The target is a bacterial ketosteroid isomerase-like protein: MDDHITSIDEIMELERETCRRFQAGDVEFAMDQFVDNVVLLNPGSEILVGKEHERAALIEASKMKDLEMSWEPTEANVSASEDLAYVYGIIKIKTPDNVEMTEKYVTIWKKIDSKWKLALQIRNSNQ

The starting binder is a nanobody, numbered sequentially along its chain: EVQLVESGGGLVQAGGSLRLSCVASGIDEIFFFGAWYRQPPGNERDWVATILPFFTFYADSVKGRFTVSRDNAKNTLYLQMNSLEPEDTATYYCWDMIQKIWGQGTLVTVSS

In silico complex, binder last:
């Protein structure tokens, strides 16, 4: 009962903190949340496996001073057994040439060694 | 100094395809992110597509027909244009998102 609500709050805060840390240039905080073999389902891309794909992209994005990128979790749901969860939310982007876009996302989390780890990430373009 | 040179424009029949290239020179590193814009005759420059580390974005008018891509080894940005329409007639410009500079443009004419 209390563990279920605590898990929801923990995952929601992990999602928010990852965004704050990325905006402060701390890419490694996000990478610590992923399993090594995270599955990435990105718009217009084949399936990518491995967190190094995400690390490379985050490093490139962090070098673009005029790129504004943020995300906000909307809702997290946790399995009855407290070993699987999903979150969905919104990504907002403003490019250096002032193009504004919104995407939706889903993250799937697994509890591994008593820690929630991000196992699968889906991005869904509003385009 | 960084310079951008667009190429691949020309005359094409409606329904046809073209691939535009934008080659960047004077860059030491292999990171080329940018945008394509187009200026129809007698009109202002309109946004077409953008490529960023995580994202590709397209204007509504070109979604599903145009694809932006890059080749870091060649410092080149591409615009694949399929199912071309007369309304796609324009001078196409690339824009380097880091250096914030424009190329000189390449003319695309789509005839009926």

All structures and outcomes here are unverified predictions from a structural model, not measurements.

Problem: With Phe33 changed to Leu in CDR1, is the binder predicted to be better than the baseline, the best design so far?

Solution: No, it is predicted to be far poorer. Phe33 rests against the target's Glu60 and Met64, and with Leu the binder cannot be placed reliably. The broad aromatic ring probably supplies a surface that Leu cannot match. The starting design remains the baseline.

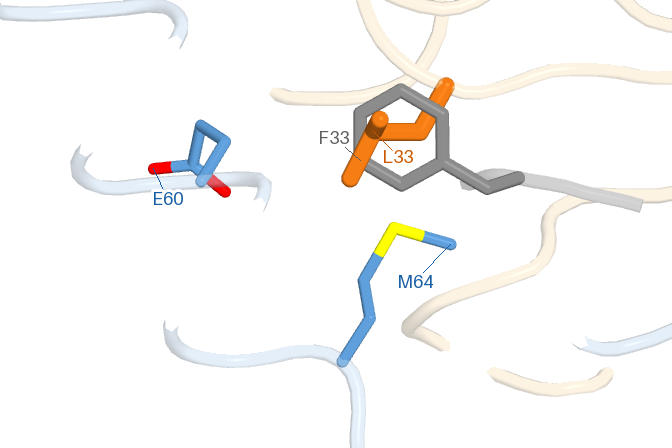
Phe33 to Leu near the target's Glu60 and Met64, with the old side chain gray, the new one orange and target residues blue. Throughout, dashed lines are the polar contacts of just the one model drawn; some don't hold up in repeat predictions, and the text doesn't count them.

Problem: Would ordering Phe31 to Ser in CDR1, together with Pro53 to Val in CDR2, give a better binder?

Solution: No, a worse one is expected. Phe31 touches the target's Glu60, and Pro53 meets its Glu60, Ala61 and Met64. The variant's position on the target is uncertain. Losing a ring or loosening the loop could be responsible, and both edits are dropped.

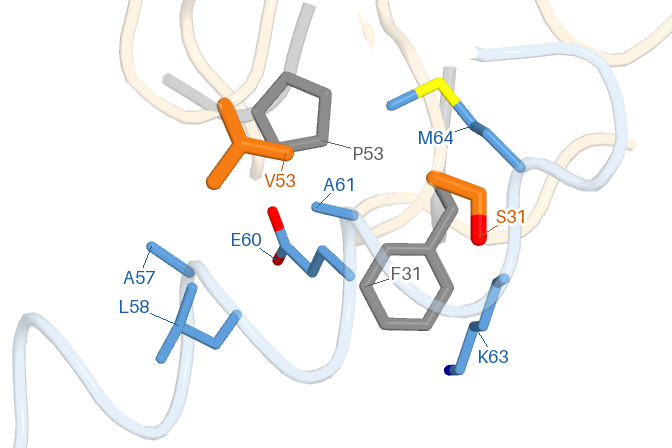
Phe31 to Ser and Pro53 to Val near the target's Glu60, Ala61 and Met64.

Problem: Does Phe57 to Tyr, in CDR2, make the binder bind better?

Solution: Yes, predicted binding goes up. Phe57 lies against the target's Ile93, Thr95 and Met101. Tyr keeps the last two, trades Ile93 for Val99 and hydrogen-bonds to the target's Asp97. Adding a polar tip while keeping the ring plausibly explains the gain, and Tyr57 joins the baseline.

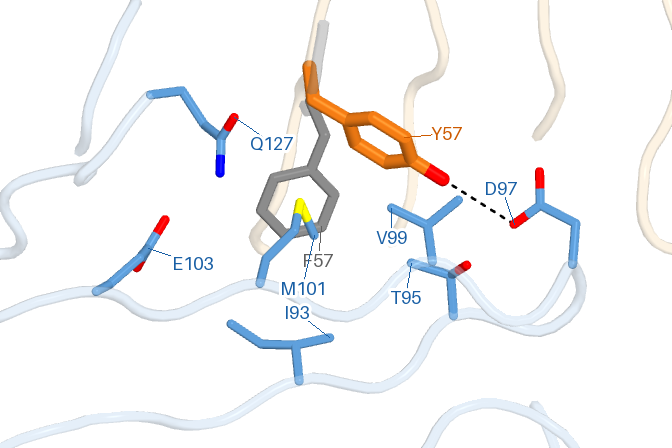
Phe57 to Tyr near the target's Thr95, Asp97, Val99 and Met101.

Problem: Does combining Phe33 to Leu with Phe54 to Leu, in CDR2, help or harm binding?

Solution: It harms predicted binding greatly. Leu33 keeps the target's Met64 but loses Glu60. Leu54 retains the target's Ala57, Met69 and a backbone hydrogen bond to Arg123, but gives up Glu54, Leu58 and Ala61. Since Leu33 was already damaging alone, the role of Leu54 is unclear. Neither is kept.

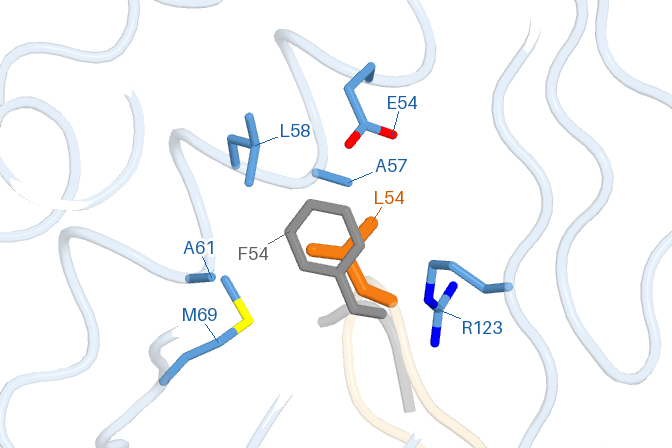
Phe54 to Leu near the target's Ala57, Leu58, Met69 and Arg123.

Problem: Would the binder bind better or worse after Phe55 to Ser, in CDR2?

Solution: Better, according to the prediction. Phe55 contacts the target's Met69, Ile93, Met101, Glu103 and Arg123, whereas Ser simply hydrogen-bonds to Arg123. The binder shifts, bringing its framework Tyr37 into a hydrogen bond with the target's Asp97 and its Trp47 against the target's Val99. Removing the ring may allow a better overall fit. Ser55 is carried forward.

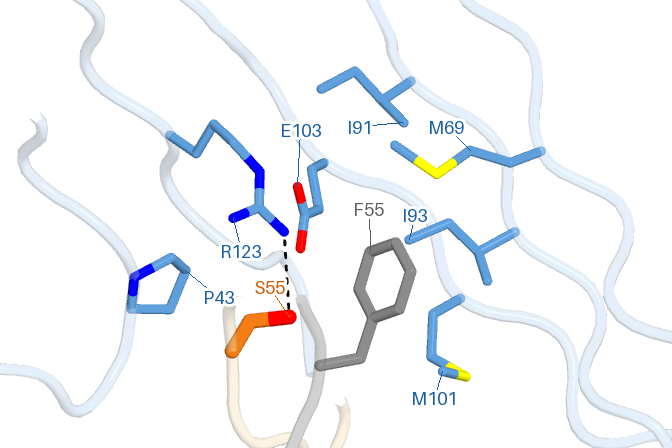
Phe55 to Ser near the target's Met69, Ile93, Glu103 and Arg123.

Problem: Is a version with Phe54 to Trp and Tyr57 to Gly a better binder than the baseline?

Solution: No, they are predicted to be on par. Trp54 adds a hydrogen bond to the target's Glu54 and contact with Leu58, but loses the backbone bond to Arg123. Gly57 gives up the hydrogen bonds that Tyr now makes to the target's Glu103 and Arg123. The binder shifts again, and gains may offset losses. The baseline stands.

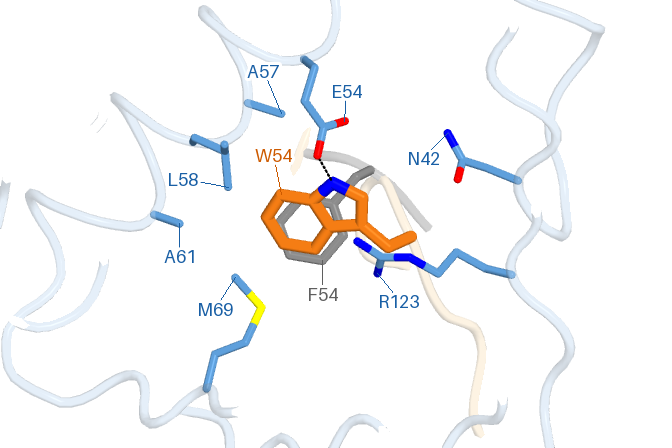
Phe54 to Trp near the target's Glu54, Leu58 and Arg123.

Problem: Would ordering Ser55 to Asp give a better binder?

Solution: No, the prediction is a worse binder. Asp replaces the hydrogen bond to the target's Arg123 with a salt bridge and touches Pro43, but sits close to the negative Glu103. The binder's Tyr57 also loses its own bond to that arginine. These costs seem to outweigh the salt bridge, and neutral Ser stays.

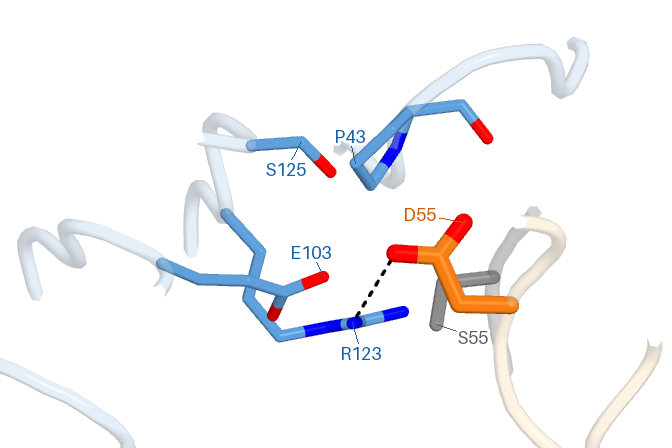
Ser55 to Asp near the target's Pro43, Glu103 and Arg123.

Problem: Does Trp95 to Met, in CDR3, improve binding?

Solution: No, modelled binding stays about the same. Trp95 leans on the target's Pro96 and Asp97, while Met reaches only Asp97. Contacts appear elsewhere, including one between the binder's Trp47 and the target's Met101. The large ring seems dispensable, but the baseline keeps it.

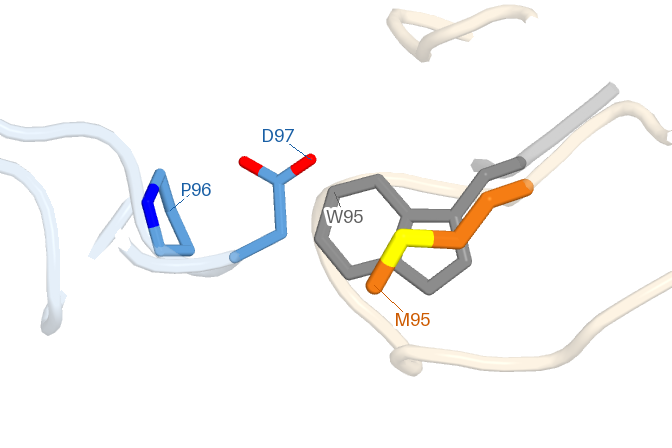
Trp95 to Met near the target's Pro96 and Asp97.

Problem: Does Pro53 to Phe, paired with Phe54 to Asp, help or harm binding?

Solution: It is predicted to help. Like Pro, Phe53 touches the target's Ala57 and Glu60, but it exchanges Met64 for Ala56. Asp54 leaves the target's Ala57, Ala61, Met69 and Arg123 for Leu48. The binder's Thr56 gains a backbone-to-backbone hydrogen bond with the target's Pro43, and its Phe32 takes over from Phe31 against the target's Glu60. The loop may sit better with its ring one position earlier, though neither edit can be credited alone. Both enter the baseline.

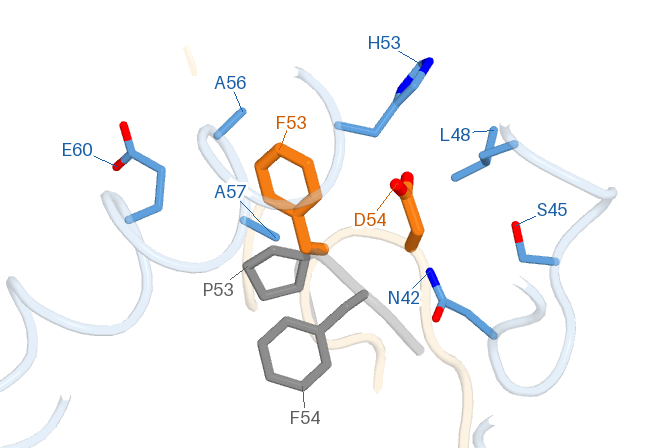
Pro53 to Phe and Phe54 to Asp near the target's Leu48, Ala56, Ala57 and Glu60.

Problem: Would binding be better or worse after Phe32 to Lys in CDR1 and Leu52 to Pro in CDR2?

Solution: Far worse, the model suggests. Phe32 contacts the target's Glu60, and Leu52 nestles against its Ile93 and Met101. The variant has no dependable bound arrangement. Lys removes a ring and Pro constrains the backbone, so either could matter. Both are discarded.

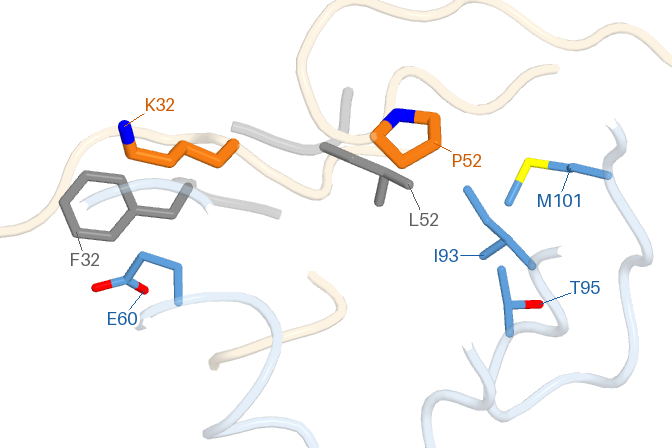
Phe32 to Lys and Leu52 to Pro near the target's Glu60, Ile93 and Met101.

Problem: Is the Glu29 to Gln version, altered in CDR1, a better binder than the baseline?

Solution: No, the predictions are on par. Glu29 lies near the target's Glu60, a like charge, while neutral Gln makes no lasting contact. The binder's Tyr58 gains a backbone hydrogen bond with the target's Gln127. The repulsion probably costs little, and Glu29 remains.

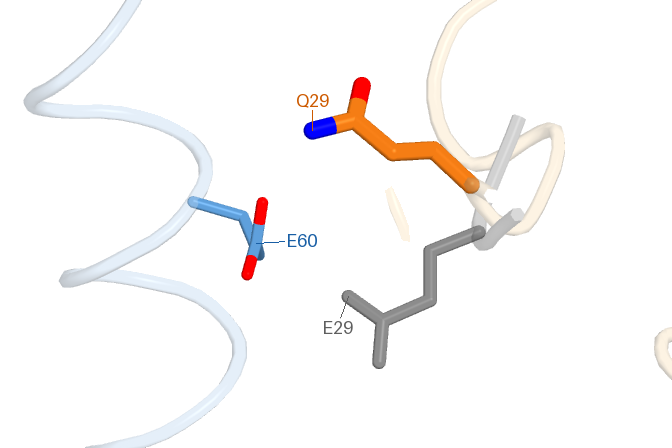
Glu29 to Gln near the target's Glu60.

Problem: Would ordering Leu52 to Trp give a better binder?

Solution: No, a much worse one is expected. Trp keeps the target's Ile93 and reaches Met64, Leu67 and Thr95, but loses Met101. The binder's framework Lys63 also loses a hydrogen bond to the backbone of the target's Asn126. Although it touches more, the bulky ring probably disturbs the fit. Leu52 stays.

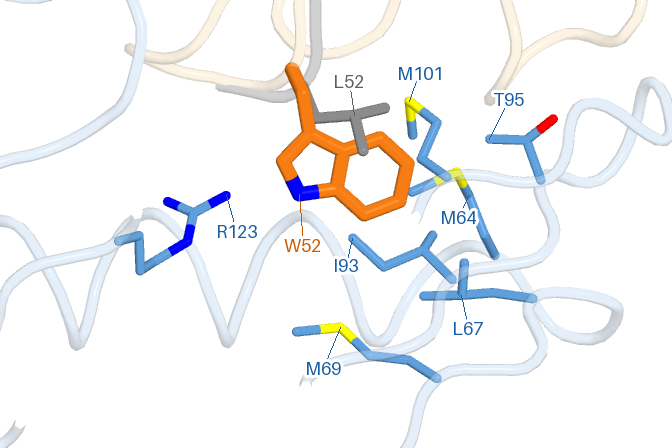
Leu52 to Trp near the target's Met64, Leu67, Ile93 and Met101.

Problem: Does Leu52 to Arg, with Ile98 to Leu in CDR3, make the binder bind better?

Solution: No, predicted binding falls sharply. Arg52 exchanges nonpolar contact with the target's Ile93 and Met101 for a salt bridge to Glu103, close to the like-charged Arg123. Binder residue 98 only grazes the target's Met64 either way, with Leu also brushing Lys63. Arg52 is the likelier cause, though it is not tested alone. Neither edit is kept.

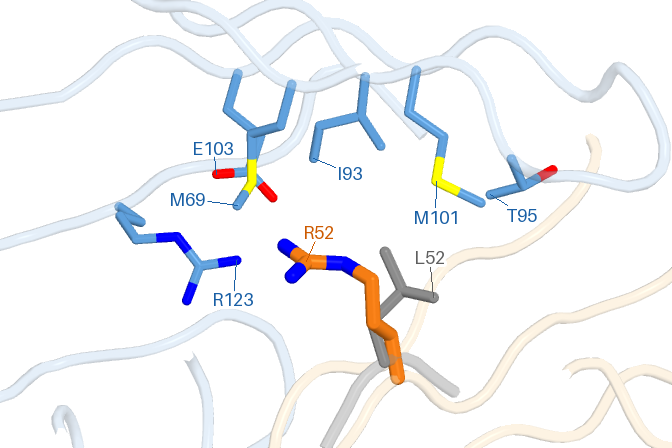
Leu52 to Arg near the target's Ile93, Met101, Glu103 and Arg123.

Problem: Does Leu52 to Val help or harm binding?

Solution: It is predicted to harm it greatly. Val still touches the target's Met101 but no longer Ile93, and the binder's Phe32 and Phe53 both lose the target's Glu60. Being nonpolar is apparently not enough without the reach and shape of Leu, which is retained.

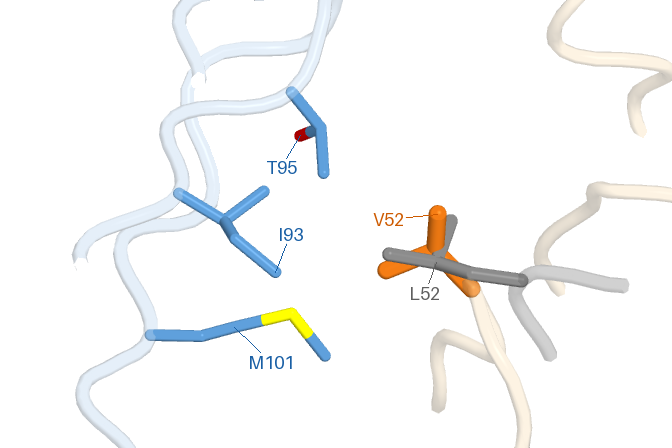
Leu52 to Val near the target's Ile93 and Met101.

Problem: Would the binder bind better or worse after Tyr58 to Leu, in CDR2?

Solution: Neither, as predicted binding is similar. Both side chains merely skim the target's Gln127, so this position probably contributes little. The binder's Lys100 picks up contact with the target's Pro96, without evident benefit. The baseline is unchanged.

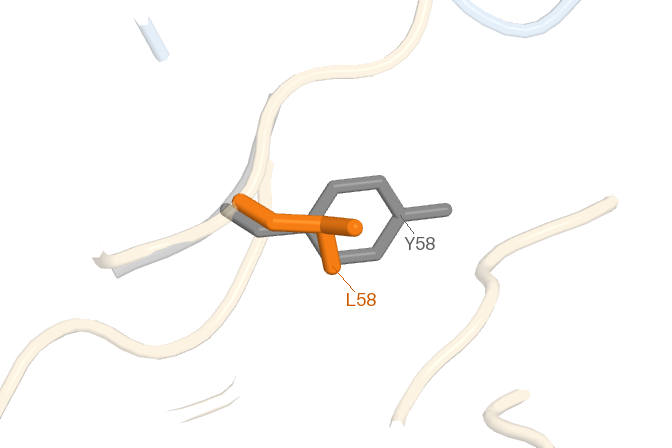
Tyr58 to Leu, with no target residue close enough to be drawn.

Problem: Is the Lys100 to Trp version, altered in CDR3, a better binder than the baseline?

Solution: No, it is predicted to be far poorer. Lys100 forms a salt bridge with the target's Asp66, which uncharged Trp cannot do, and the variant's placement is unreliable. The lost charge, the added bulk or both may be responsible. Lys100 stays.

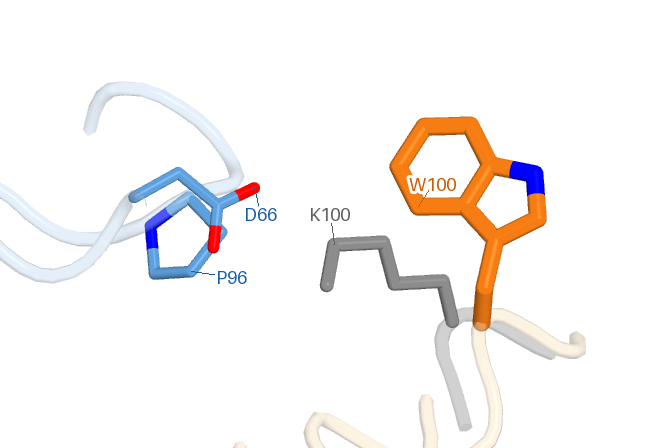
Lys100 to Trp, laid onto the earlier design's pose, near the target's Asp66 and Pro96.

Problem: Would ordering Asp54 to Thr give a better binder?

Solution: No, an equivalent one is expected. Thr keeps the contact with the target's Leu48 and adds a hydrogen bond to Asn42. A negative charge therefore seems unnecessary here, and another short polar residue can serve. The baseline keeps Asp54.

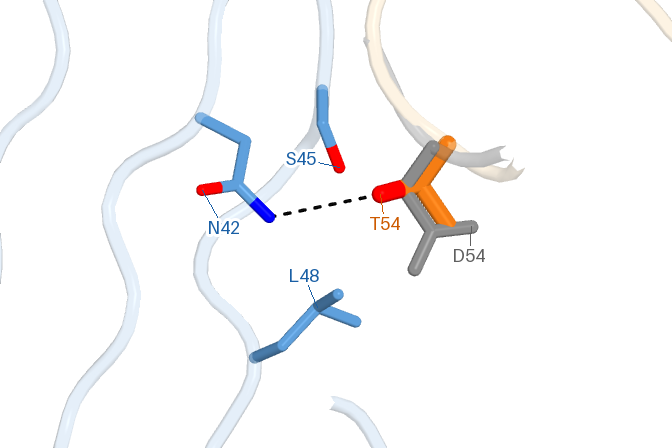
Asp54 to Thr near the target's Asn42 and Leu48.

Problem: Does Asp54 to Gln improve binding?

Solution: No, modelled binding is worse. Gln still touches the target's Leu48, and adds hydrogen bonds from its own backbone to the target's Ser45 and to the backbone of the target's His53. These contacts do not explain the decline, though Gln may be too long for the loop's present arrangement. The edit is dropped.

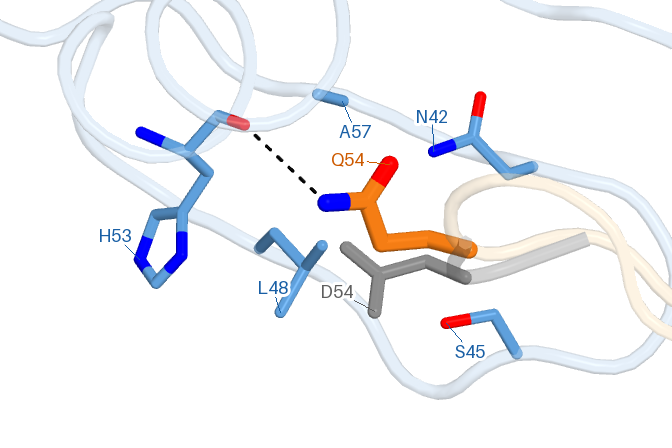
Asp54 to Gln near the target's Ser45, Leu48 and His53.

Problem: Does Leu52 to Thr help or harm binding?

Solution: It harms predicted binding severely. Thr loses the target's Ile93 and Met101 and finds no stable replacement. The binder's Asp54 leaves the target's Leu48 and bonds with Asn42 and Arg123, close to the like-charged Glu54. A short polar residue apparently cannot hold the loop in place as Leu does. The baseline stands.

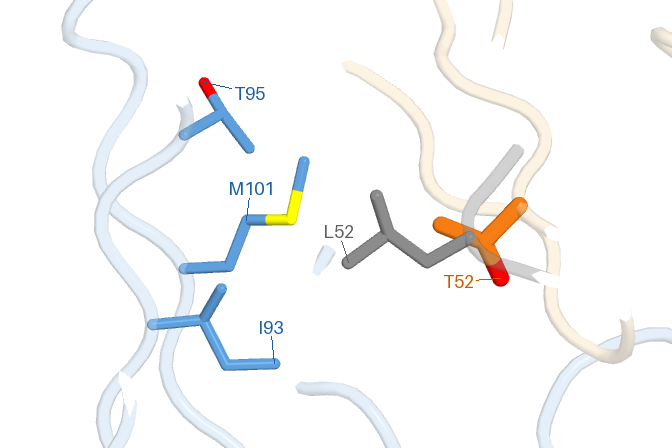
Leu52 to Thr near the target's Ile93, Thr95 and Met101.

The best design overall carries Pro53 to Phe, Phe54 to Asp, Phe55 to Ser and Phe57 to Tyr, and is predicted to bind far better than the starting nanobody: EVQLVESGGGLVQAGGSLRLSCVASGIDEIFFFGAWYRQPPGNERDWVATILFDSTYYADSVKGRFTVSRDNAKNTLYLQMNSLEPEDTATYYCWDMIQKIWGQGTLVTVSS

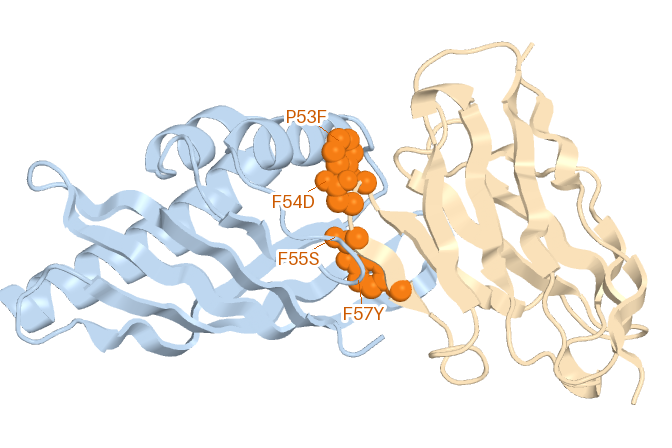
The whole final complex, with the target pale blue, the binder pale orange and side chains that differ from the start as orange spheres.

Against this target, the predictions favor three anchors on the binder: Leu52 against the target's Ile93 and Met101, aromatic Phe33 against its Glu60, Ala61 and Met64, and positive Lys100 beside its Asp66. Every variant that replaces one of them is predicted to be far worse.

In the rest of CDR2, they favor Phe53 against the target's helix, paired with a short polar residue, Asp or Thr, at 54. Small, neutral Ser55 and the hydroxyl-bearing ring of Tyr57 suit the charged pair formed by the target's Glu103 and Arg123. Binder positions 29, 58 and 95 appear more forgiving.

The changes to avoid are a larger, smaller or polar residue at binder position 52, Leu at 33, Gln at 54, a ring or negative charge at 55, and Trp at 100. Extra contacts or a new salt bridge do not by themselves improve predicted binding, especially when a like charge lies nearby.